Fitting a nanobody to a charged surface of holo-[acyl-carrier-protein] synthase

Charged side chains make a protein surface difficult to grip, because a binder must compensate for the water it strips from them. That was the problem on Vibrio cholerae holo-[acyl-carrier-protein] synthase, where the site comprised helices and loops rich in lysine, arginine and glutamate. None of these binders was made or assayed, so all structures and outcomes are computed.

Target sequence: MIVGLGTDIAEIERVEKALARSGENFARRILTDSELEQFHASKQQGRFLAKRFAAKEAASKALGTGIAQGVTFHDFTISHDKLGKPLLILSGQAAELASQLQVENIHLSISDERHYAMATVILERR

Starting nanobody: QVQLVESGGALVQPGGSLRLSCAASGFSLSKFGGRWYRQAPGKEREWVAGMLPGSKFASYEDSVKGRFTISRDDARNTVYLQMNSLKPEDTAVYYCNVESGTNYWGQGTQVTVSS

A model of the two together, with the target as the first chain:
């Protein structure tokens, strides 16, 4: 049973501009410490960050709050399985809300094109 | 020890050009990028231009777009600011800045645009 759905689109150039202006401070607002290590190793930092931003915005919309009401970007961590499939890990207030919704499965899909990154999140319970 | 050293500031006439340099030591600009700020007398320090690490993407404050160009030489660990069509309003101390856990600033180089 689907209990949440969120989608978000991020313009890569807007993220690149913010990074050029604010540097690592901007990235740290969005990324967890483990994700920040991957960010520094990426050859396309703007695209990397746009995908994570879109994924976390989509996840927060699926919870019904957006990045608000105690839900922060750091409540979400994107990892990958052996095949490279993105996985979404919740903590903090986001995890609390997901528990209240009885979420058992989280589905995350990320796509990008030359100018945009997009993410969709589905929250599922029994 | 992390150091940033700006150079190239001078007195120029309106419409003139200057190239500022910022030589970095103790860290890599290719990993952290580089930014230019300026501070006019009696004003707060303002961002002028910035460049992403590992790419050629650059962004500029609106009043300098089309006149200023930021660039980077990774082999020399140096970031540049090419300033063309200079105006009296561009008069300021120009600072190089990078962030790697902490903000690092140079001592600044004075640019004066006057007749």
């Amino acid at each position: 049973m689907i209990v949440g759905l969120g989608t978000d689109i991020a313009e890569i150039e807007r993220v690149e501009k913010a990074l050029a202006r604010s540097g690592e401070n901007f990235a740290r607002r969005i990324l967890t410490d483990s994700e920040l290590e991957q960010f520094h190793a990426s050859k396309q930092q703007g695209r990397f960050l746009a995908k994570r931003f879109a994924a976390k915005e989509a996840a927060s919309k699926a919870l019904g709050t957006g990045i608000a009401q105690g839900v922060t970007f750091h409540d979400f961590t994107i990892s990958h399985d052996k095949l490279g499939k993105p996985l979404l890990i919740l903590s903090g207030q986001a995890a609390e809300l997901a528990s209240q919704l009885q979420v058992e499965n989280i589905h995350l899909s990320i796509s990008d094109e030359r100018h945009y990154a997009m993410a969709t999140v589905i929250l599922e319970r029994r | 020890q992390v150091q940033l050293v700006e150079s190239g500031g001078a007195l120029v006439q309106p419409g003139g050009s200057l190239r500022l340099s910022c030589a970095a030591s103790g860290f890599s600009l290719s990993k952290f990028g580089g930014r230019w700020y300026r501070q006019a007398p009696g004003k707060e320090r303002e961002w002028v231009a910035g460049m992403l690490p590992g790419s050629k993407f650059a962004s500029y404050e609106d009043s300098v777009k089309g006149r200023f160009t930021i660039s980077r030489d990774d082999a020399r660990n140096t970031v540049y600011l090419q300033m063309n069509s200079l105006k009296p309003e561009d008069t300021a101390v120009y600072y190089c800045n990078v962030e790697s856990g902490t903000n690092y600033w140079g001592q600044g180089t004075q640019v004066t645009v006057s007749s």

Residues were numbered sequentially along each chain, without an antibody scheme. Each candidate carried replacements in the template, the best binder so far. The starting template had no reliable bound pose.

The first candidate combined L52F in CDR2 with E99H in CDR3. Basically, the pair pushed predicted binding downward. Neither it nor the template docked convincingly, so no contact could explain the difference.

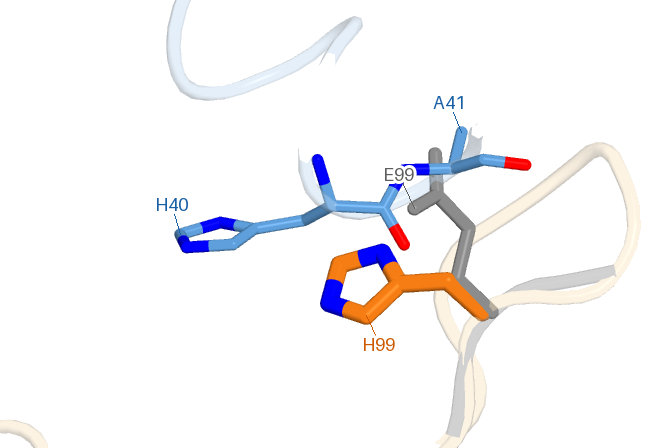
E99H near target H40 and A41, with the old binder laid onto the new pose (old side chain gray, new orange, target blue). Here and below, any dashes link polar atoms that lie close in one sampled model; only those that persist from model to model count as bonds in the text.

Applied to the same template, S28T, G54Y and S100R were predicted to be highly beneficial for binding. A defined pose emerged, with Y54 in CDR2 lying against target K43. An aromatic ring can cover the hydrocarbon stem of a lysine, which may have helped. T28 and R100 made no lasting contact, but their contributions could not be separated out. This candidate became the template.

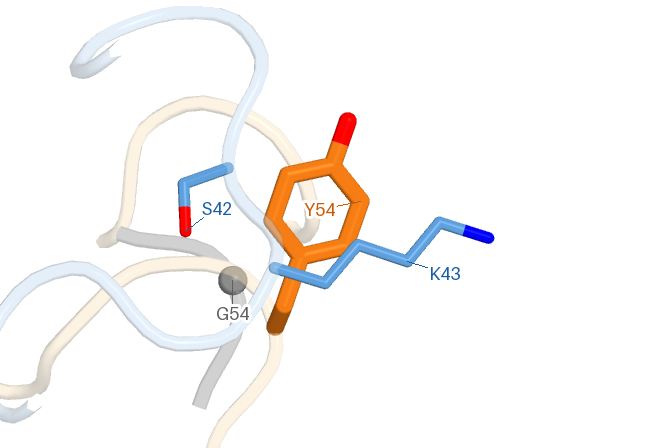
G54Y beside target S42 and K43.

Adding G50I, P53G and E99G was expected to make binding much weaker. No dependable pose remained. In the template, G50 had grazed target A20, P53 had grazed target Q45, and E99 had hydrogen-bonded to the backbone of target E24, despite their like charges. Glycine could not supply that side-chain bond, and two new glycines may have loosened the loops.

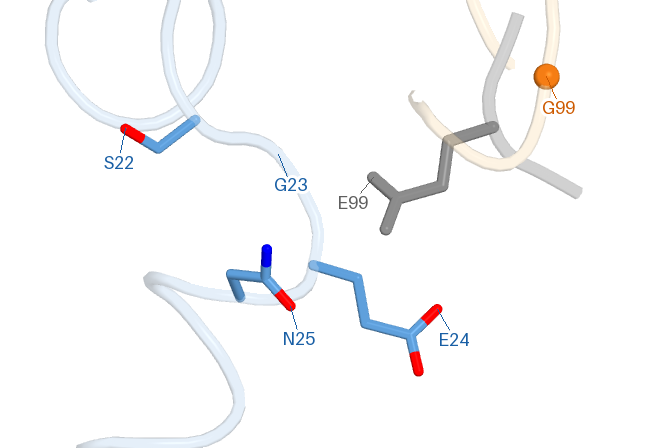
E99G near target S22 to N25, laid onto the template's pose.

When G50S, L52I and S59M were introduced, modelled binding weakened sharply. The template's L52 had rested on target E16, L19 and A20, and its S59 on target K17. With the pose now uncertain, one could only infer that altered branching or extra bulk fitted this helix poorly.

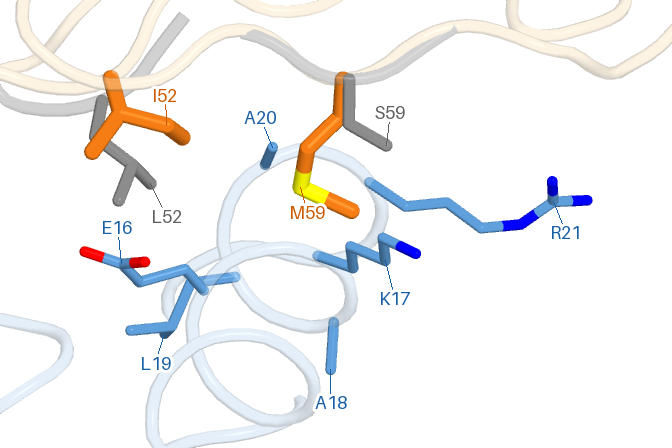
L52I and S59M along target E16 to R21, laid onto the template's pose.

The combination G50L, F57L and E99T drove predicted binding far downward. Docking again became unreliable. F57 had covered target E13, E16 and K17, while threonine was probably too short to reproduce the backbone bond of E99. Leucine at 50 may also have crowded target A20.

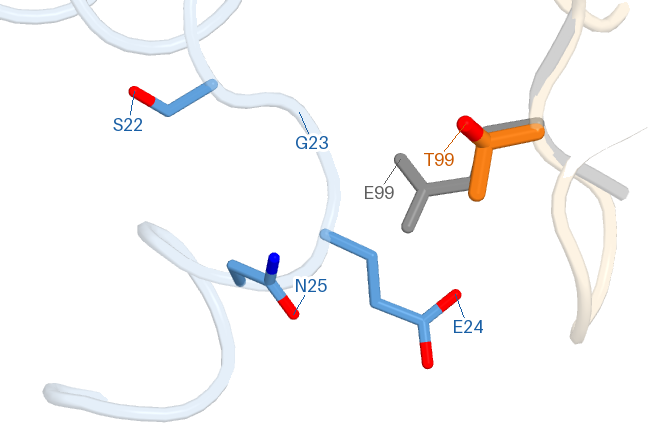
E99T near target S22 to N25, laid onto the template's pose.

In the next candidate, G33I and F57V were predicted to benefit binding. Where glycine had made no stable contact, I33 in CDR1 settled on target L19 and A20, a natural hydrophobic match. The smaller V57 kept only target E16. Meanwhile, binder R35 gained a hydrogen bond to the backbone of target R21, and framework residues reached target K17, W47 by packing and D62 by a salt bridge. Either replacement could have enabled this fit, and both entered the template.

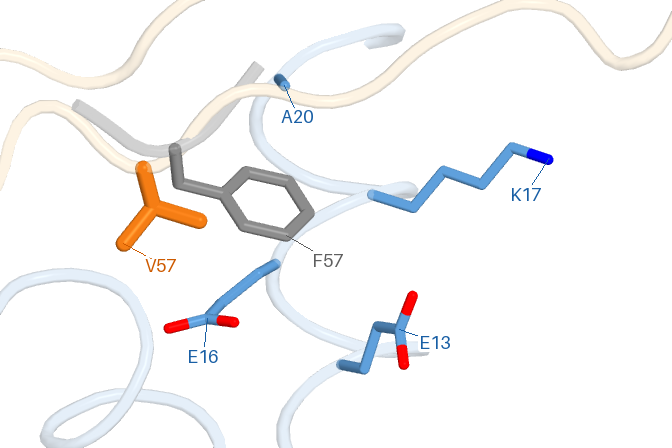
F57V among target E13, E16, K17 and A20.

Adding L52R and S59W was expected to loosen binding greatly. The model no longer placed the binder with confidence. Arginine brought a charge to the patch around target L19 and A20, and tryptophan demanded far more room than serine beside target K17; either could have been disruptive.

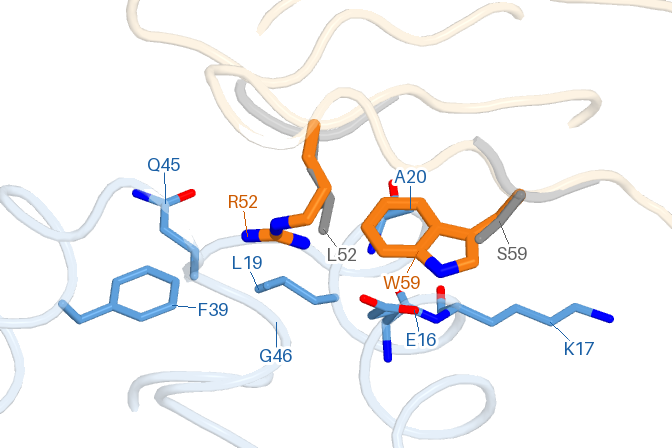
L52R and S59W near target E16, K17, L19 and A20, laid onto the template's pose.

With R35K, L52F and S55V introduced, computed binding fell steeply. R35 had hydrogen-bonded to the backbone of target A20 and R21, whereas lysine merely brushed that stretch, suggesting that positive charge could not substitute for the branched guanidinium group. F52 retained the leucine's contacts and added target Q45, but I33 lost its hold on target L19 and A20. V55, like serine, only skimmed target K43 and Q44. New backbone bonds from binder W47 and R100 evidently did not compensate.

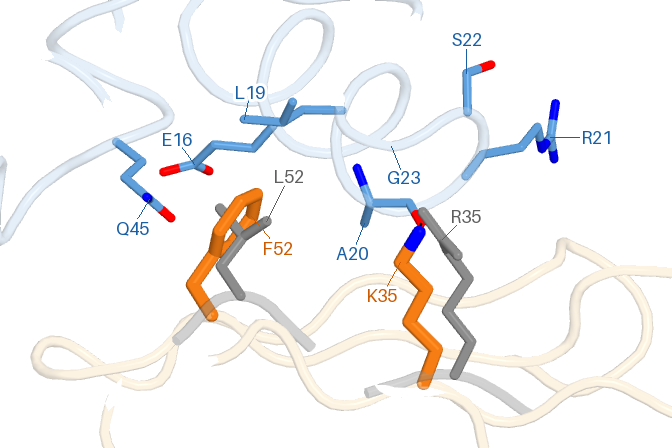
L52F and R35K near target E16, L19 to G23, and Q45.

Together, Y54F and K56T pushed predicted binding strongly downward. F54 still lay on target K43, position 56 stayed clear of the target, and binder P53 even gained packing on target Q45. The contacts did not explain the loss, which could have involved the missing hydroxyl or the missing charge.

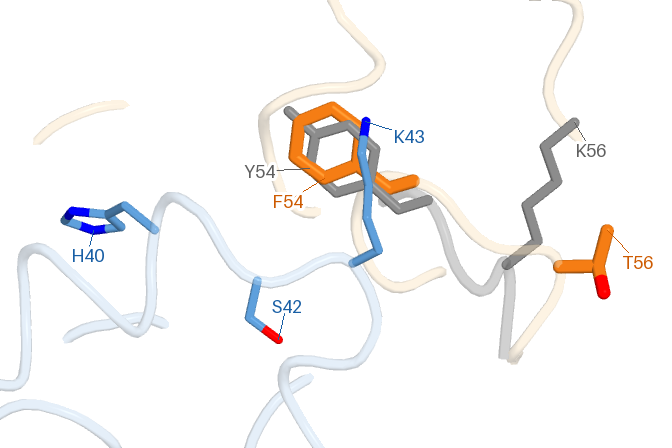
Y54F and K56T near target H40, S42 and K43.

Applied to the template, R35E, Y54F and E99D were predicted to be severely detrimental. The pose became doubtful. Glutamate could not donate the hydrogen bonds that R35 had offered the target backbone, and aspartate shortened the reach of position 99 toward target E24. The ring at 54 also lacked its hydroxyl again.

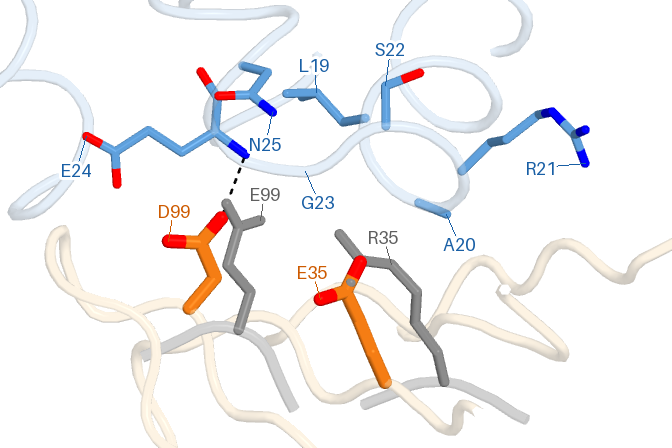
E99D and R35E near target L19 to N25.

Adding L52P and Y54W was expected to make binding far weaker. No trustworthy pose was found. Proline may have distorted CDR2 while giving up the leucine's helix contacts, and tryptophan may have been too large beside target K43.

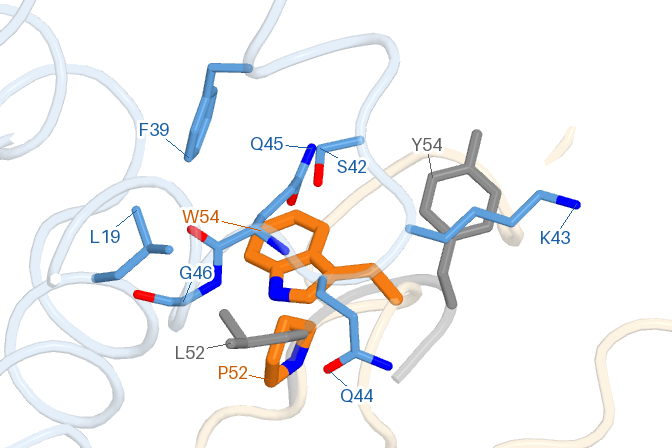
Y54W and L52P near target L19, F39 and S42 to G46, laid onto the template's pose.

When Y54E, S59A and E99L were introduced, modelled binding declined greatly. E54 touched target K43 but formed no salt bridge, and A59 stayed on target K17. L99 packed against target E24 and N25 without the former backbone bond. The binder shifted, gaining other hydrogen bonds but losing the grip of W47 and D62 on target K17 and the bond from R35 to target A20.

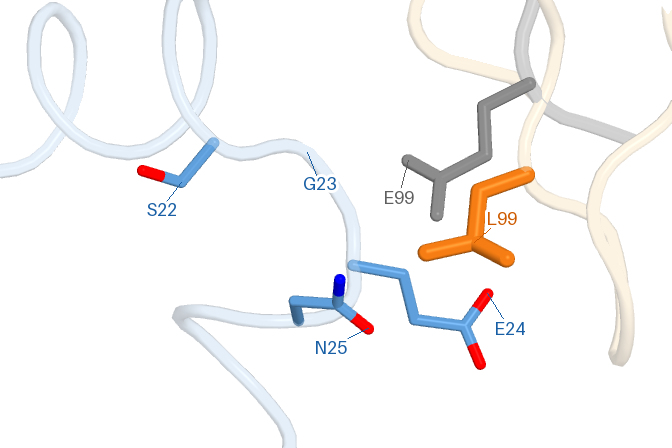
E99L beside target S22 to N25.

The pair G50S and Y54H sent predicted binding far downward. S50 made a new hydrogen bond to the backbone of target A20, and H54 remained against target K43. However, the pose moved, I33 left target A20, and R35 lost its backbone bonds. The serine may have displaced a better partner, although the histidine could also have been responsible.

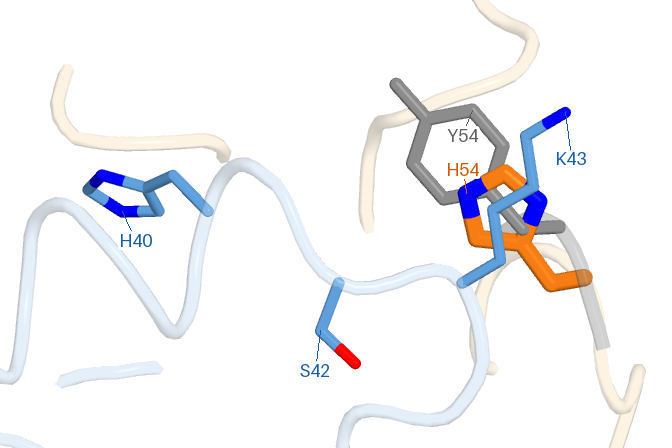
Y54H near target H40, S42 and K43.

In combination, R35G and L52F were predicted to be very harmful to binding. Glycine abandoned the arginine's contacts with target A20 and R21. F52 touched the same residues as leucine had, yet the binder shifted and I33 slipped off target A20. This again suggested an anchoring role for R35, though L52F had accompanied R35K as well and might have shared the blame.

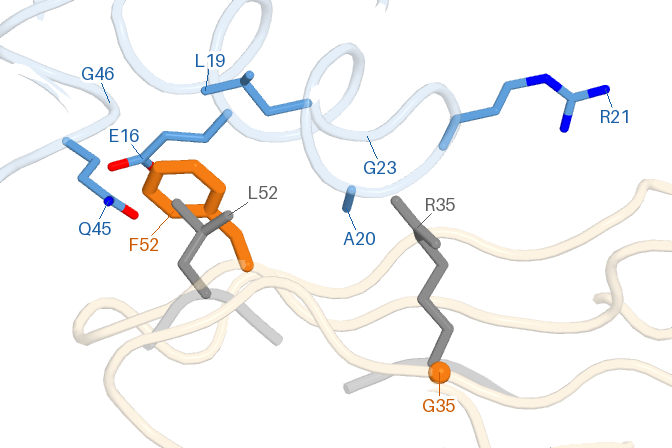
L52F and R35G near target E16, L19 to R21, and G23.

Adding S30R in CDR1 and N103E in CDR3 was expected to tighten binding. Neither position held a steady target contact before or after, so any effect was presumably indirect. Binder E99 gained packing on target G23 and the backbone of binder G101 hydrogen-bonded to target E24, while I33 lost target L19. This candidate became the template.

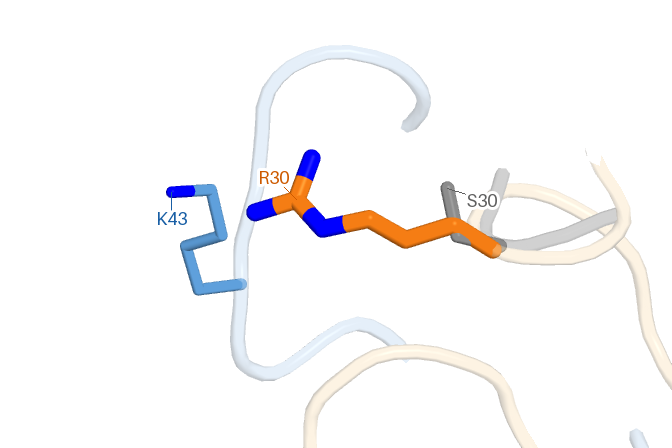
S30R with target K43.

With Y54R and E99Q introduced, computed binding weakened. R54 stayed on target K43 and added hydrogen bonds to the backbone of target A41 and S42. Q99 kept the backbone bond to target E24 without the charge repulsion. Despite these apparent gains and others nearby, binder R35 lost its bond to target A20. That loss, or a positive charge beside target K43, may have outweighed them.

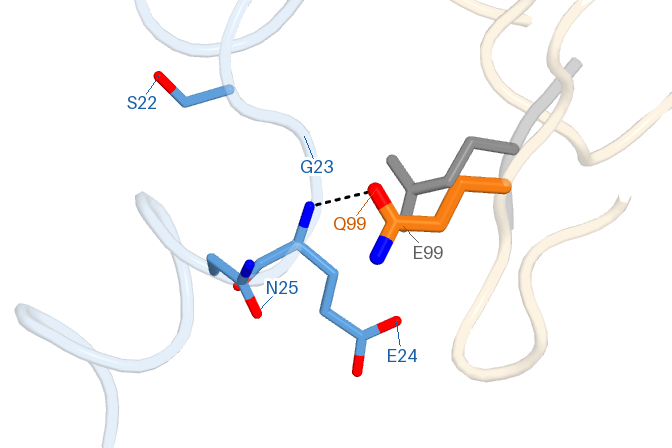
E99Q beside target S22 to N25.

The best design therefore carried S28T, S30R, G33I, G54Y, F57V, S100R and N103E. It had a confidently modelled interface and was predicted to bind far better than the start.

Final nanobody: QVQLVESGGALVQPGGSLRLSCAASGFTLRKFIGRWYRQAPGKEREWVAGMLPYSKVASYEDSVKGRFTISRDDARNTVYLQMNSLKPEDTAVYYCNVERGTEYWGQGTQVTVSS

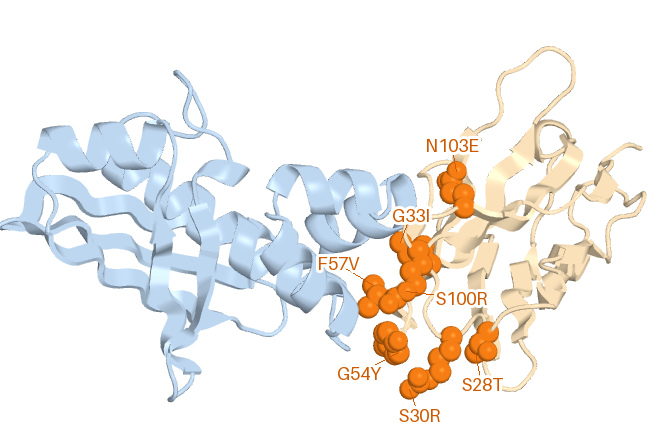
The final complex, with the target pale blue, the binder pale orange and side chains differing from the start as orange spheres.

Because replacements always came in groups, the preferences at individual positions remained inferences. The predictions favored compact hydrophobic side chains along the target helix: binder I33 on A20 and G23, L52 on E16, L19 and A20, and V57 on E16. They favored arginine at binder position 35 for the backbone of target A20 and R21, tyrosine at 54 for target K43, and glutamate at 99, assisted by the G101 backbone, for target E24.

The binder's framework served the target's positive charges. Binder D62 paired with target K17 and binder E61 with target R21, while W47 packed against both. Small S59 and the backbone of Y60 also met target K17.

The predictions argued against adding a side chain at binder position 50, enlarging 59, or exchanging R35, L52, Y54 or E99, even for close relatives. Above all, they favored preserving the hold on the target backbone around A20, R21 and E24 over collecting new contacts elsewhere.